Q: The target is a DNA polymerase III delta subunit C-terminal domain-containing protein from Vibrio ishigakensis, possibly just one domain of it.

Its sequence is: MLDELSSWLDKQGEGNMPELYKVLSAGAPLQLLEFGKKNDAFEQSLAAIEQFLQADFAHPNDFTSVVLKGDTISLLSAISISLLELQKSYFAPTQSVESHQTLRSLKSKLDYQQAFDMTQRLNQLVEQLTTHTGLNQELLISQWLIESKC

The starting nanobody is: QVQLVESGGGLVQTGDSLRLSCAASGRTISDYNMGWFRQAPGKERELVAAIYGRSGSTYYADFAKGRFTISRDNAKNMLYLRMSSLKPEDTAVYYCAAGLLLPDIYKESFYLYWGQGTQVTVSS

Backbone model:
Amino acid sequence: MLDELSSWLDKQGEGNMPELYKVLSAGAPLQLLEFGKKNDAFEQSLAAIEQFLQADFAHPNDFTSVVLKGDTISLLSAISISLLELQKSYFAPTQSVESHQTLRSLKSKLDYQQAFDMTQRLNQLVEQLTTHTGLNQELLISQWLIESKC
Amino acid sequence: QVQLVESGGGLVQTGDSLRLSCAASGRTISDYNMGWFRQAPGKERELVAAIYGRSGSTYYADFAKGRFTISRDNAKNMLYLRMSSLKPEDTAVYYCAAGLLLPDIYKESFYLYWGQGTQVTVSS
Repeated sequence: MLDELSSWLDKQGEGNMPELYKVLSAGAPLQLLEFGKKNDAFEQSLAAIEQFLQADFAHPNDFTSVVLKGDTISLLSAISISLLELQKSYFAPTQSVESHQTLRSLKSKLDYQQAFDMTQRLNQLVEQLTTHTGLNQELLISQWLIESKC
Repeated sequence: QVQLVESGGGLVQTGDSLRLSCAASGRTISDYNMGWFRQAPGKERELVAAIYGRSGSTYYADFAKGRFTISRDNAKNMLYLRMSSLKPEDTAVYYCAAGLLLPDIYKESFYLYWGQGTQVTVSS
């Protein structure tokens, strides 16, 4: 299925799509064509996480600004899938990580247990945000990011 | 939040020089890629010059190379653009912007915080 999709995309001129984006969009060829043209909010969200994990400064507001301005649930879900790819990369070469500069940087800043814990907490946050209303989303999203430095 | 305030714009003659300043508050500018963008009437906003936050390396659009110089003063939290040999086609609103530390420093969409802009008008 992914191989058939990759072949179809090559015929449409989209065969150079980054490997991570193929994983994020599996099974949706028309969405992949639009997705592959632009997804700056997703790239900004990963960069904000990476910058927060830098040793000397912490700006959770950059991350919350990006995800709350965009499609919050879709962005957080895409981050969760990216963290799953990161987890795989500790045990085997993972092209979606190796071909993505920000994910390579995150790999150097996190060990496997940290990436696992971040993913588990993020999945819980996404579930909480999709099943409840009236929550302070900025606070909860900020807390998720802050806890990743434990 | 990062707040950015541009100054130094105005009306000048062809061949003149002008220095734009951008005062940043709320965050240290070396934590961001910093850029100057411009927008002429009826045109899309375009990058003029940028500085990588981590390395301090600079990037220039082709039309700016050799005429414009971007610089920063991290102690004063200021970004500058020195423009020389100004031409009428440099007439635009100039914006200071702060972006995440991504390598594609020329992409406008990677800049999260923007100033209000300062007008530069270059007469014949």

What is the site like?

A: It is mostly helical and polar, including target Q44, A47, E50, Q51, D62 and Q101, with Q54, D56, F57 and H59 in a loop. Numbering is sequential along each chain, without an antibody scheme. All structures and binding effects here are computed, not measured.

Q: Say whether R54K+L101F, in the binder's CDR2 and CDR3 loops, raises predicted binding.

A: It doesn't; it lowers it. One substitution keeps a positive charge and the other adds an aromatic ring. Neither this variant nor the start has a reliable pose, so contacts cannot explain the drop.

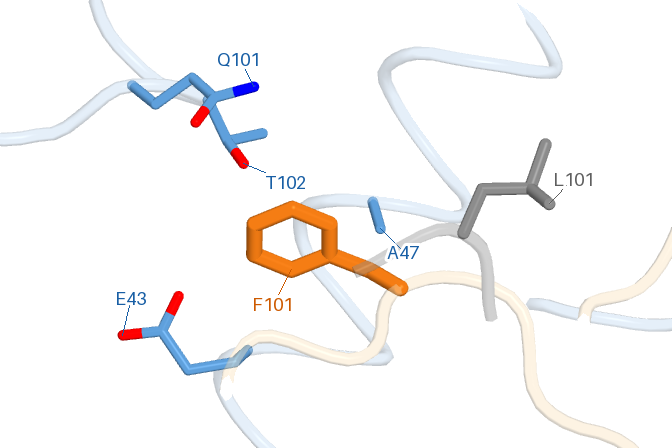
L101F is overlaid near target E43, A47, Q101 and T102, with the old side chain gray, the new orange and target residues blue. Each close-up shows one of several predicted models, with close polar atoms joined by dashes; the text goes by what most predictions agree on, which may be fewer bonds.

Q: Is D31I+S109L, in CDR1 and CDR3, predicted to strengthen or weaken binding?

A: It is predicted to weaken it. Two polar side chains turn greasy, and there is still no trustworthy pose to interpret. The start remains the running best.

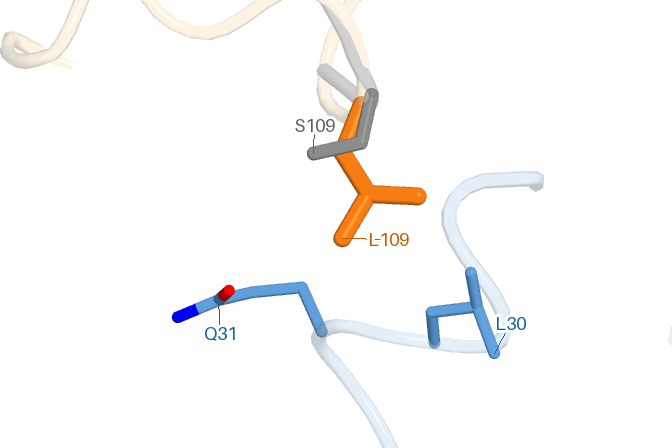
S109L is overlaid near target L30 and Q31.

Q: Could Y52N+S55D, in CDR2, give a tighter hold?

A: Yes, a tighter predicted hold, making this the running best. Replacing a ring with a small amide and adding a negative charge yields a defined pose. Neither new residue touches the target steadily, so the benefit may be indirect.

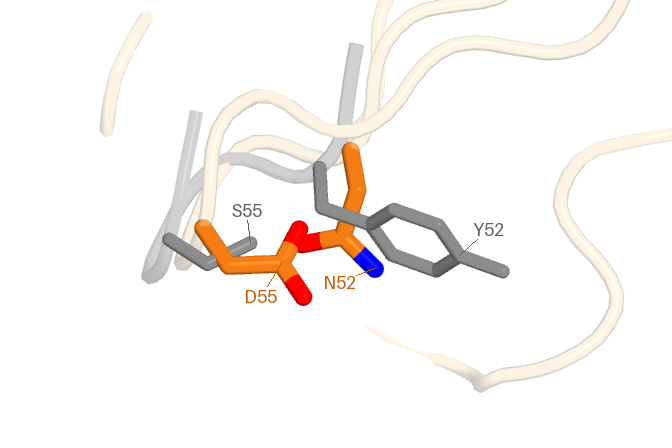
Y52N+S55D is shown with no target residue close enough to draw.

Q: I'm curious whether L101T+Y111E, in CDR3, leaves the target bound more firmly.

A: No, far less firmly in the prediction. Binder L101 rests against target Q51, and binder Y111 grazes target Q44. Threonine and glutamate offer less nonpolar surface, which may be why the pose becomes uncertain.

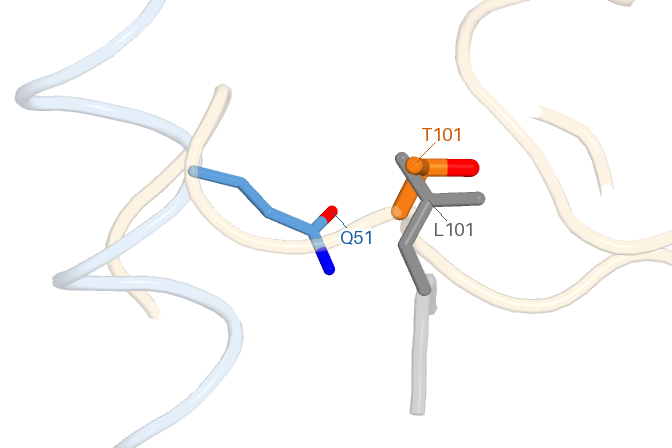
L101T is overlaid beside target Q51.

Q: Does Y32H+P103D, in CDR1 and CDR3, retain less affinity than the running best?

A: No, it is predicted to hold more, and both substitutions carry forward. Histidine keeps tyrosine's hydrogen bond to target D62 without its packing, and aspartate loses proline's faint touch on target Q101.

Elsewhere, binder R54 switches its salt bridge from target E50 to D56, and binder L102 gains packing against target E50 and Q51. Binder L100 and S109 let go of target Q44 and D40, respectively. This rearrangement may explain the gain, though neither substitution can be credited alone.

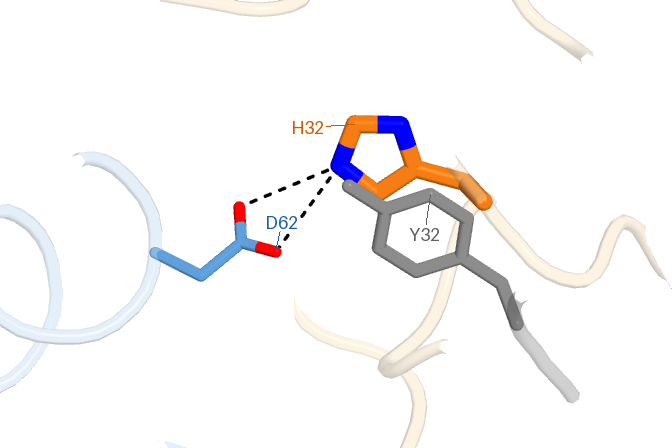
Y32H is shown beside target D62.

Q: Say whether R54N raises predicted binding.

A: It doesn't; it lowers it sharply. The CDR2 arginine hydrogen-bonds to target Q54 and forms a salt bridge with target D56. Shorter, neutral asparagine probably cannot replace those links, and the binder has no dependable placement.

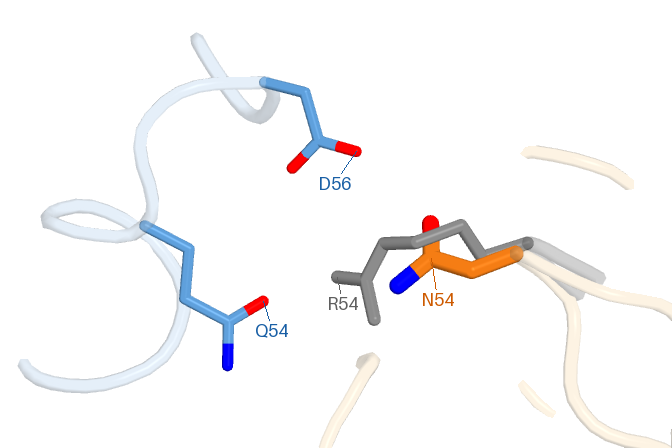
R54N is overlaid near target Q54 and D56.

Q: Is L112F+Y113F, in CDR3, predicted to strengthen or weaken binding?

A: It is predicted to weaken it greatly. Binder L112 nestles against target Q44, D62 and V66, while binder Y113 hydrogen-bonds to target D62 and S65. Phenylalanine may crowd the first position and lacks the hydroxyl at the second. No clear pose remains.

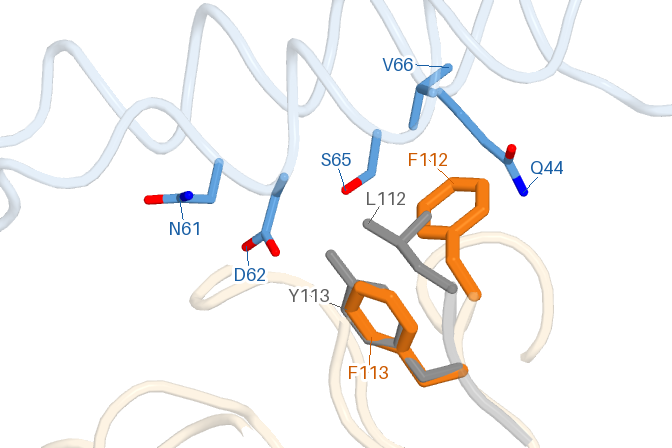
L112F+Y113F is overlaid among target Q44, N61, D62, S65 and V66.

Q: Could D103S+Y106L, in CDR3, tighten the hold?

A: No, the modelled hold is much looser. Neither position contacts the target steadily before or after, suggesting an effect on loop shape. Binder R54 loses target Q54 and D56, and binder L101 loses its packing against target Q51. New contacts, including binder D31 against target F57, apparently don't compensate.

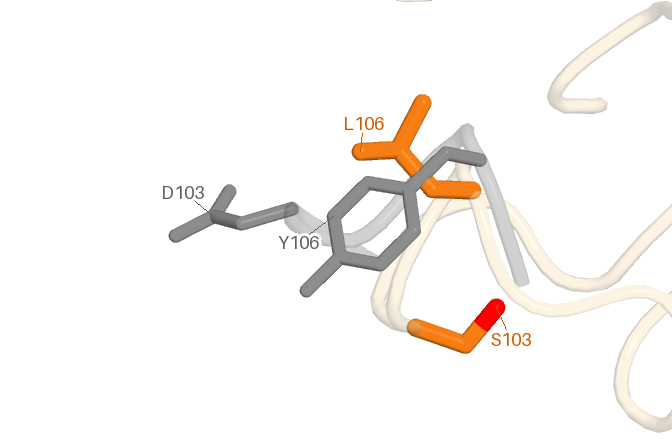
D103S+Y106L is overlaid with no target residue close enough to draw.

Q: I wonder whether L102D+K107S, also in CDR3, leaves the target bound more firmly.

A: No, far less firmly, as computed. Binder L102 lies against target A47, E50 and Q51, and binder K107 hydrogen-bonds to target Q101. The variant's pose is unresolved, but aspartate plausibly repels E50, and serine may fall short of Q101.

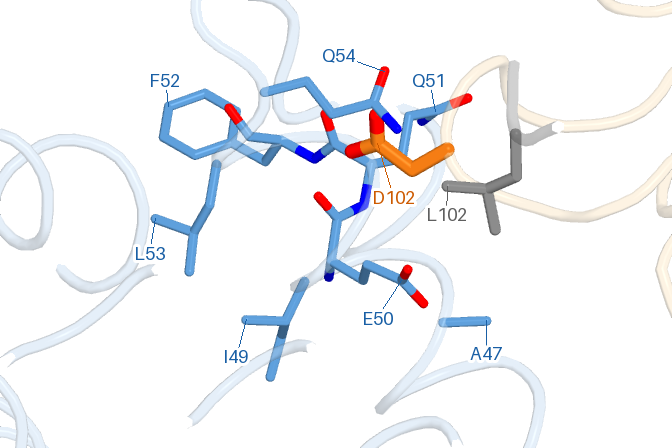
L102D is overlaid near target residues including A47, E50, Q51 and Q54.

Q: Does L100P+F110Y retain less affinity than the running best?

A: Yes, far less predicted affinity. In CDR3, L100 covers target A47, A48, Q51 and D62, and binder F110 leans on target A47. Proline could distort the loop, and tyrosine's hydroxyl may sit poorly by alanine's methyl group. Either might account for the now uncertain pose.

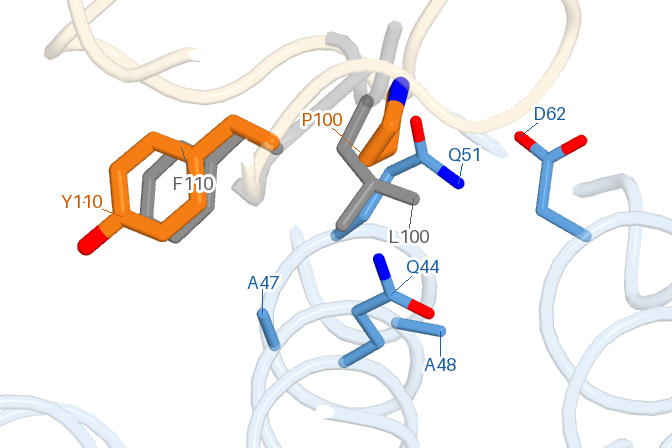
L100P+F110Y is overlaid near target Q44, A47, A48, Q51 and D62.

Q: Say whether R54G+L102V raises predicted binding.

A: It doesn't; it lowers it. Glycine gives up arginine's links to target Q54 and D56, and valine only brushes target A47, where leucine also reaches E50 and Q51. Binder L100 trades target Q51 for Q44. Lost reach is a likely cause.

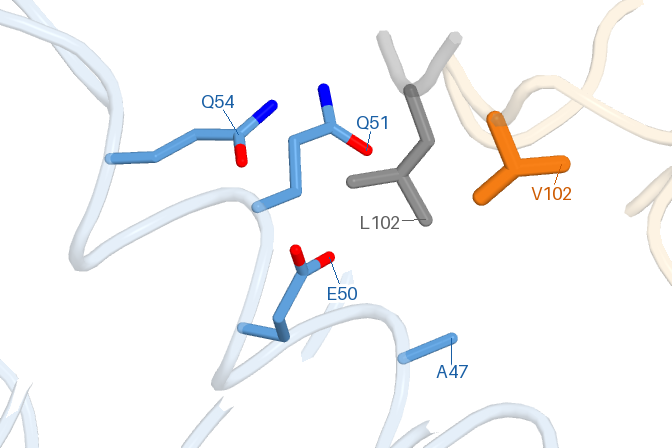
L102V is shown with target A47, E50, Q51 and Q54.

Q: Is L101I predicted to strengthen or weaken binding?

A: It is predicted to weaken it. Isoleucine keeps the backbone hydrogen bond and packing with target Q51 but loses target F57. Among other shifts, binder L102 leaves target E50 and Q51, and binder R54 swaps target D56 for E50. Branching nearer the backbone seems to fit less well.

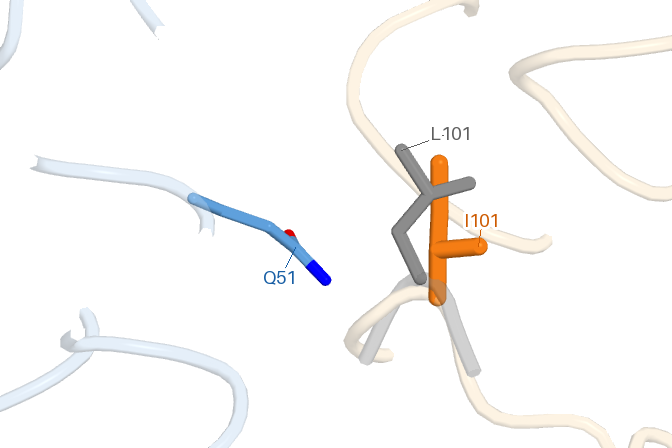
L101I is overlaid beside target Q51.

Q: Could L102I+D104F give a tighter hold?

A: No, a far looser one is expected. Isoleucine reshapes the side chain facing target A47, E50 and Q51, while phenylalanine's ring cannot replace the CDR3 aspartate's hydrogen bond to target Q101. Either may matter, and the variant cannot be placed reliably.

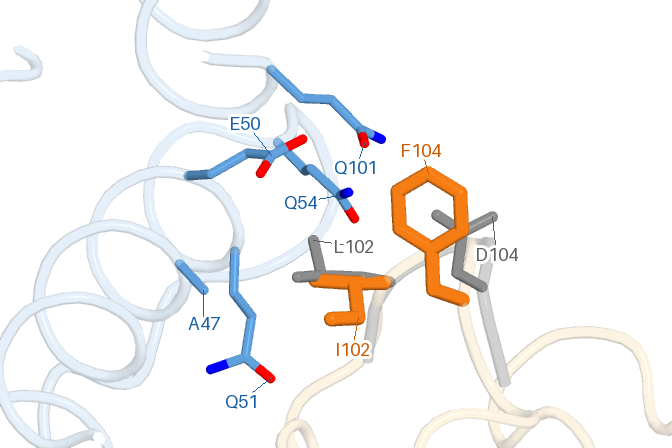
L102I+D104F is overlaid near target A47, E50, Q51, Q54 and Q101.

Q: I'm curious whether R27G+D104P leaves the target bound more firmly.

A: No, much less firmly in the model. R27 in CDR1 lies against and hydrogen-bonds to target H59, and binder D104 bonds to target Q101. Removing both polar groups, and perhaps altering loop flexibility, may explain why no convincing pose emerges.

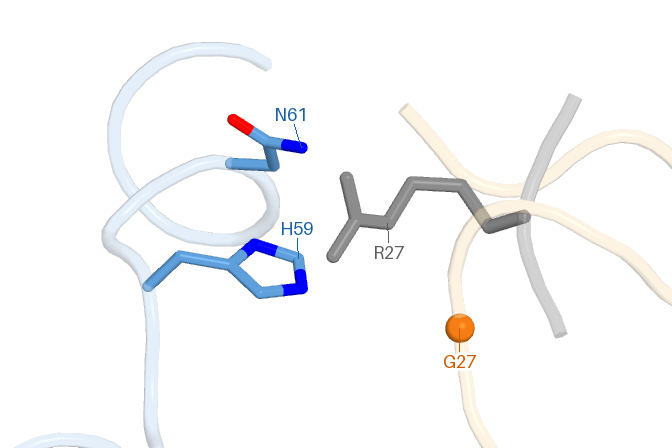
R27G is shown with target H59 and N61.

Q: Does G99A+L112H, in CDR3, retain less affinity than the running best?

A: Yes, it is predicted to retain far less. Binder G99 has no lasting target contact, though an added methyl could strain the loop. Histidine puts a polar ring where leucine meets target Q44, D62 and V66, possibly spoiling that fit. The resulting pose is unreliable.

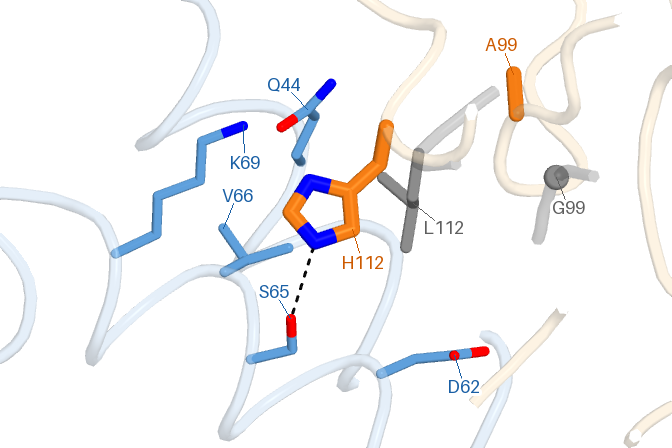
G99A+L112H is shown with target Q44, D62, S65, V66 and K69.

Q: Say whether F110L raises predicted binding.

A: It does, by a large margin, and becomes the running best. In CDR3, phenylalanine presses against target A47, whereas leucine only skims it. That reduced contact doesn't explain the gain, though a smaller side chain may let its neighbours settle better.

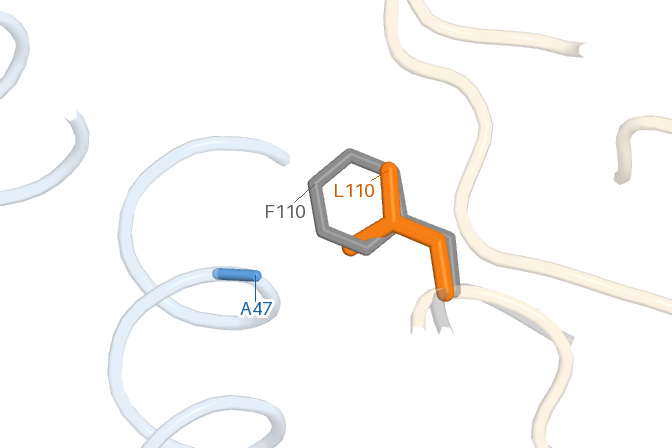
F110L is shown beside target A47.

Q: Which design is best overall?

A: The one carrying Y32H+Y52N+S55D+P103D+F110L, which has a confidently modelled interface and is predicted to bind far better than the start.

Its sequence is: QVQLVESGGGLVQTGDSLRLSCAASGRTISDHNMGWFRQAPGKERELVAAINGRDGSTYYADFAKGRFTISRDNAKNMLYLRMSSLKPEDTAVYYCAAGLLLDDIYKESLYLYWGQGTQVTVSS

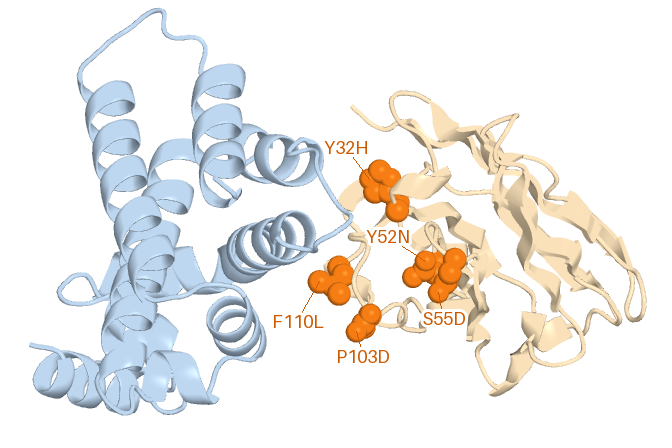
The final complex shows the target in pale blue and the binder in pale orange, with side chains that differ from the start as orange spheres.

Q: What does this target want from a binder?

A: The predictions favor CDR3 leucines surrounded by polar contacts. Binder L100, L101 and L102 together cover target A47, A48, E50, Q51 and F57, with L101's backbone bonding to target Q51 and Q54. Binder L112 meets target Q44, D62 and V66, and binder position 110 does better with leucine than phenylalanine.

Target D62 takes a salt bridge from binder R27 and hydrogen bonds from binder H32 and Y113, while target Q101 bonds to binder D104 and K107. Arginine is favored over asparagine at binder position 54, although it is not among the final interface contacts.

The predictions argue against isoleucine at binder position 101. They also discourage replacing binder L100, L102 or L112 and stripping away the hydrogen-bonding groups, though that evidence comes from paired substitutions.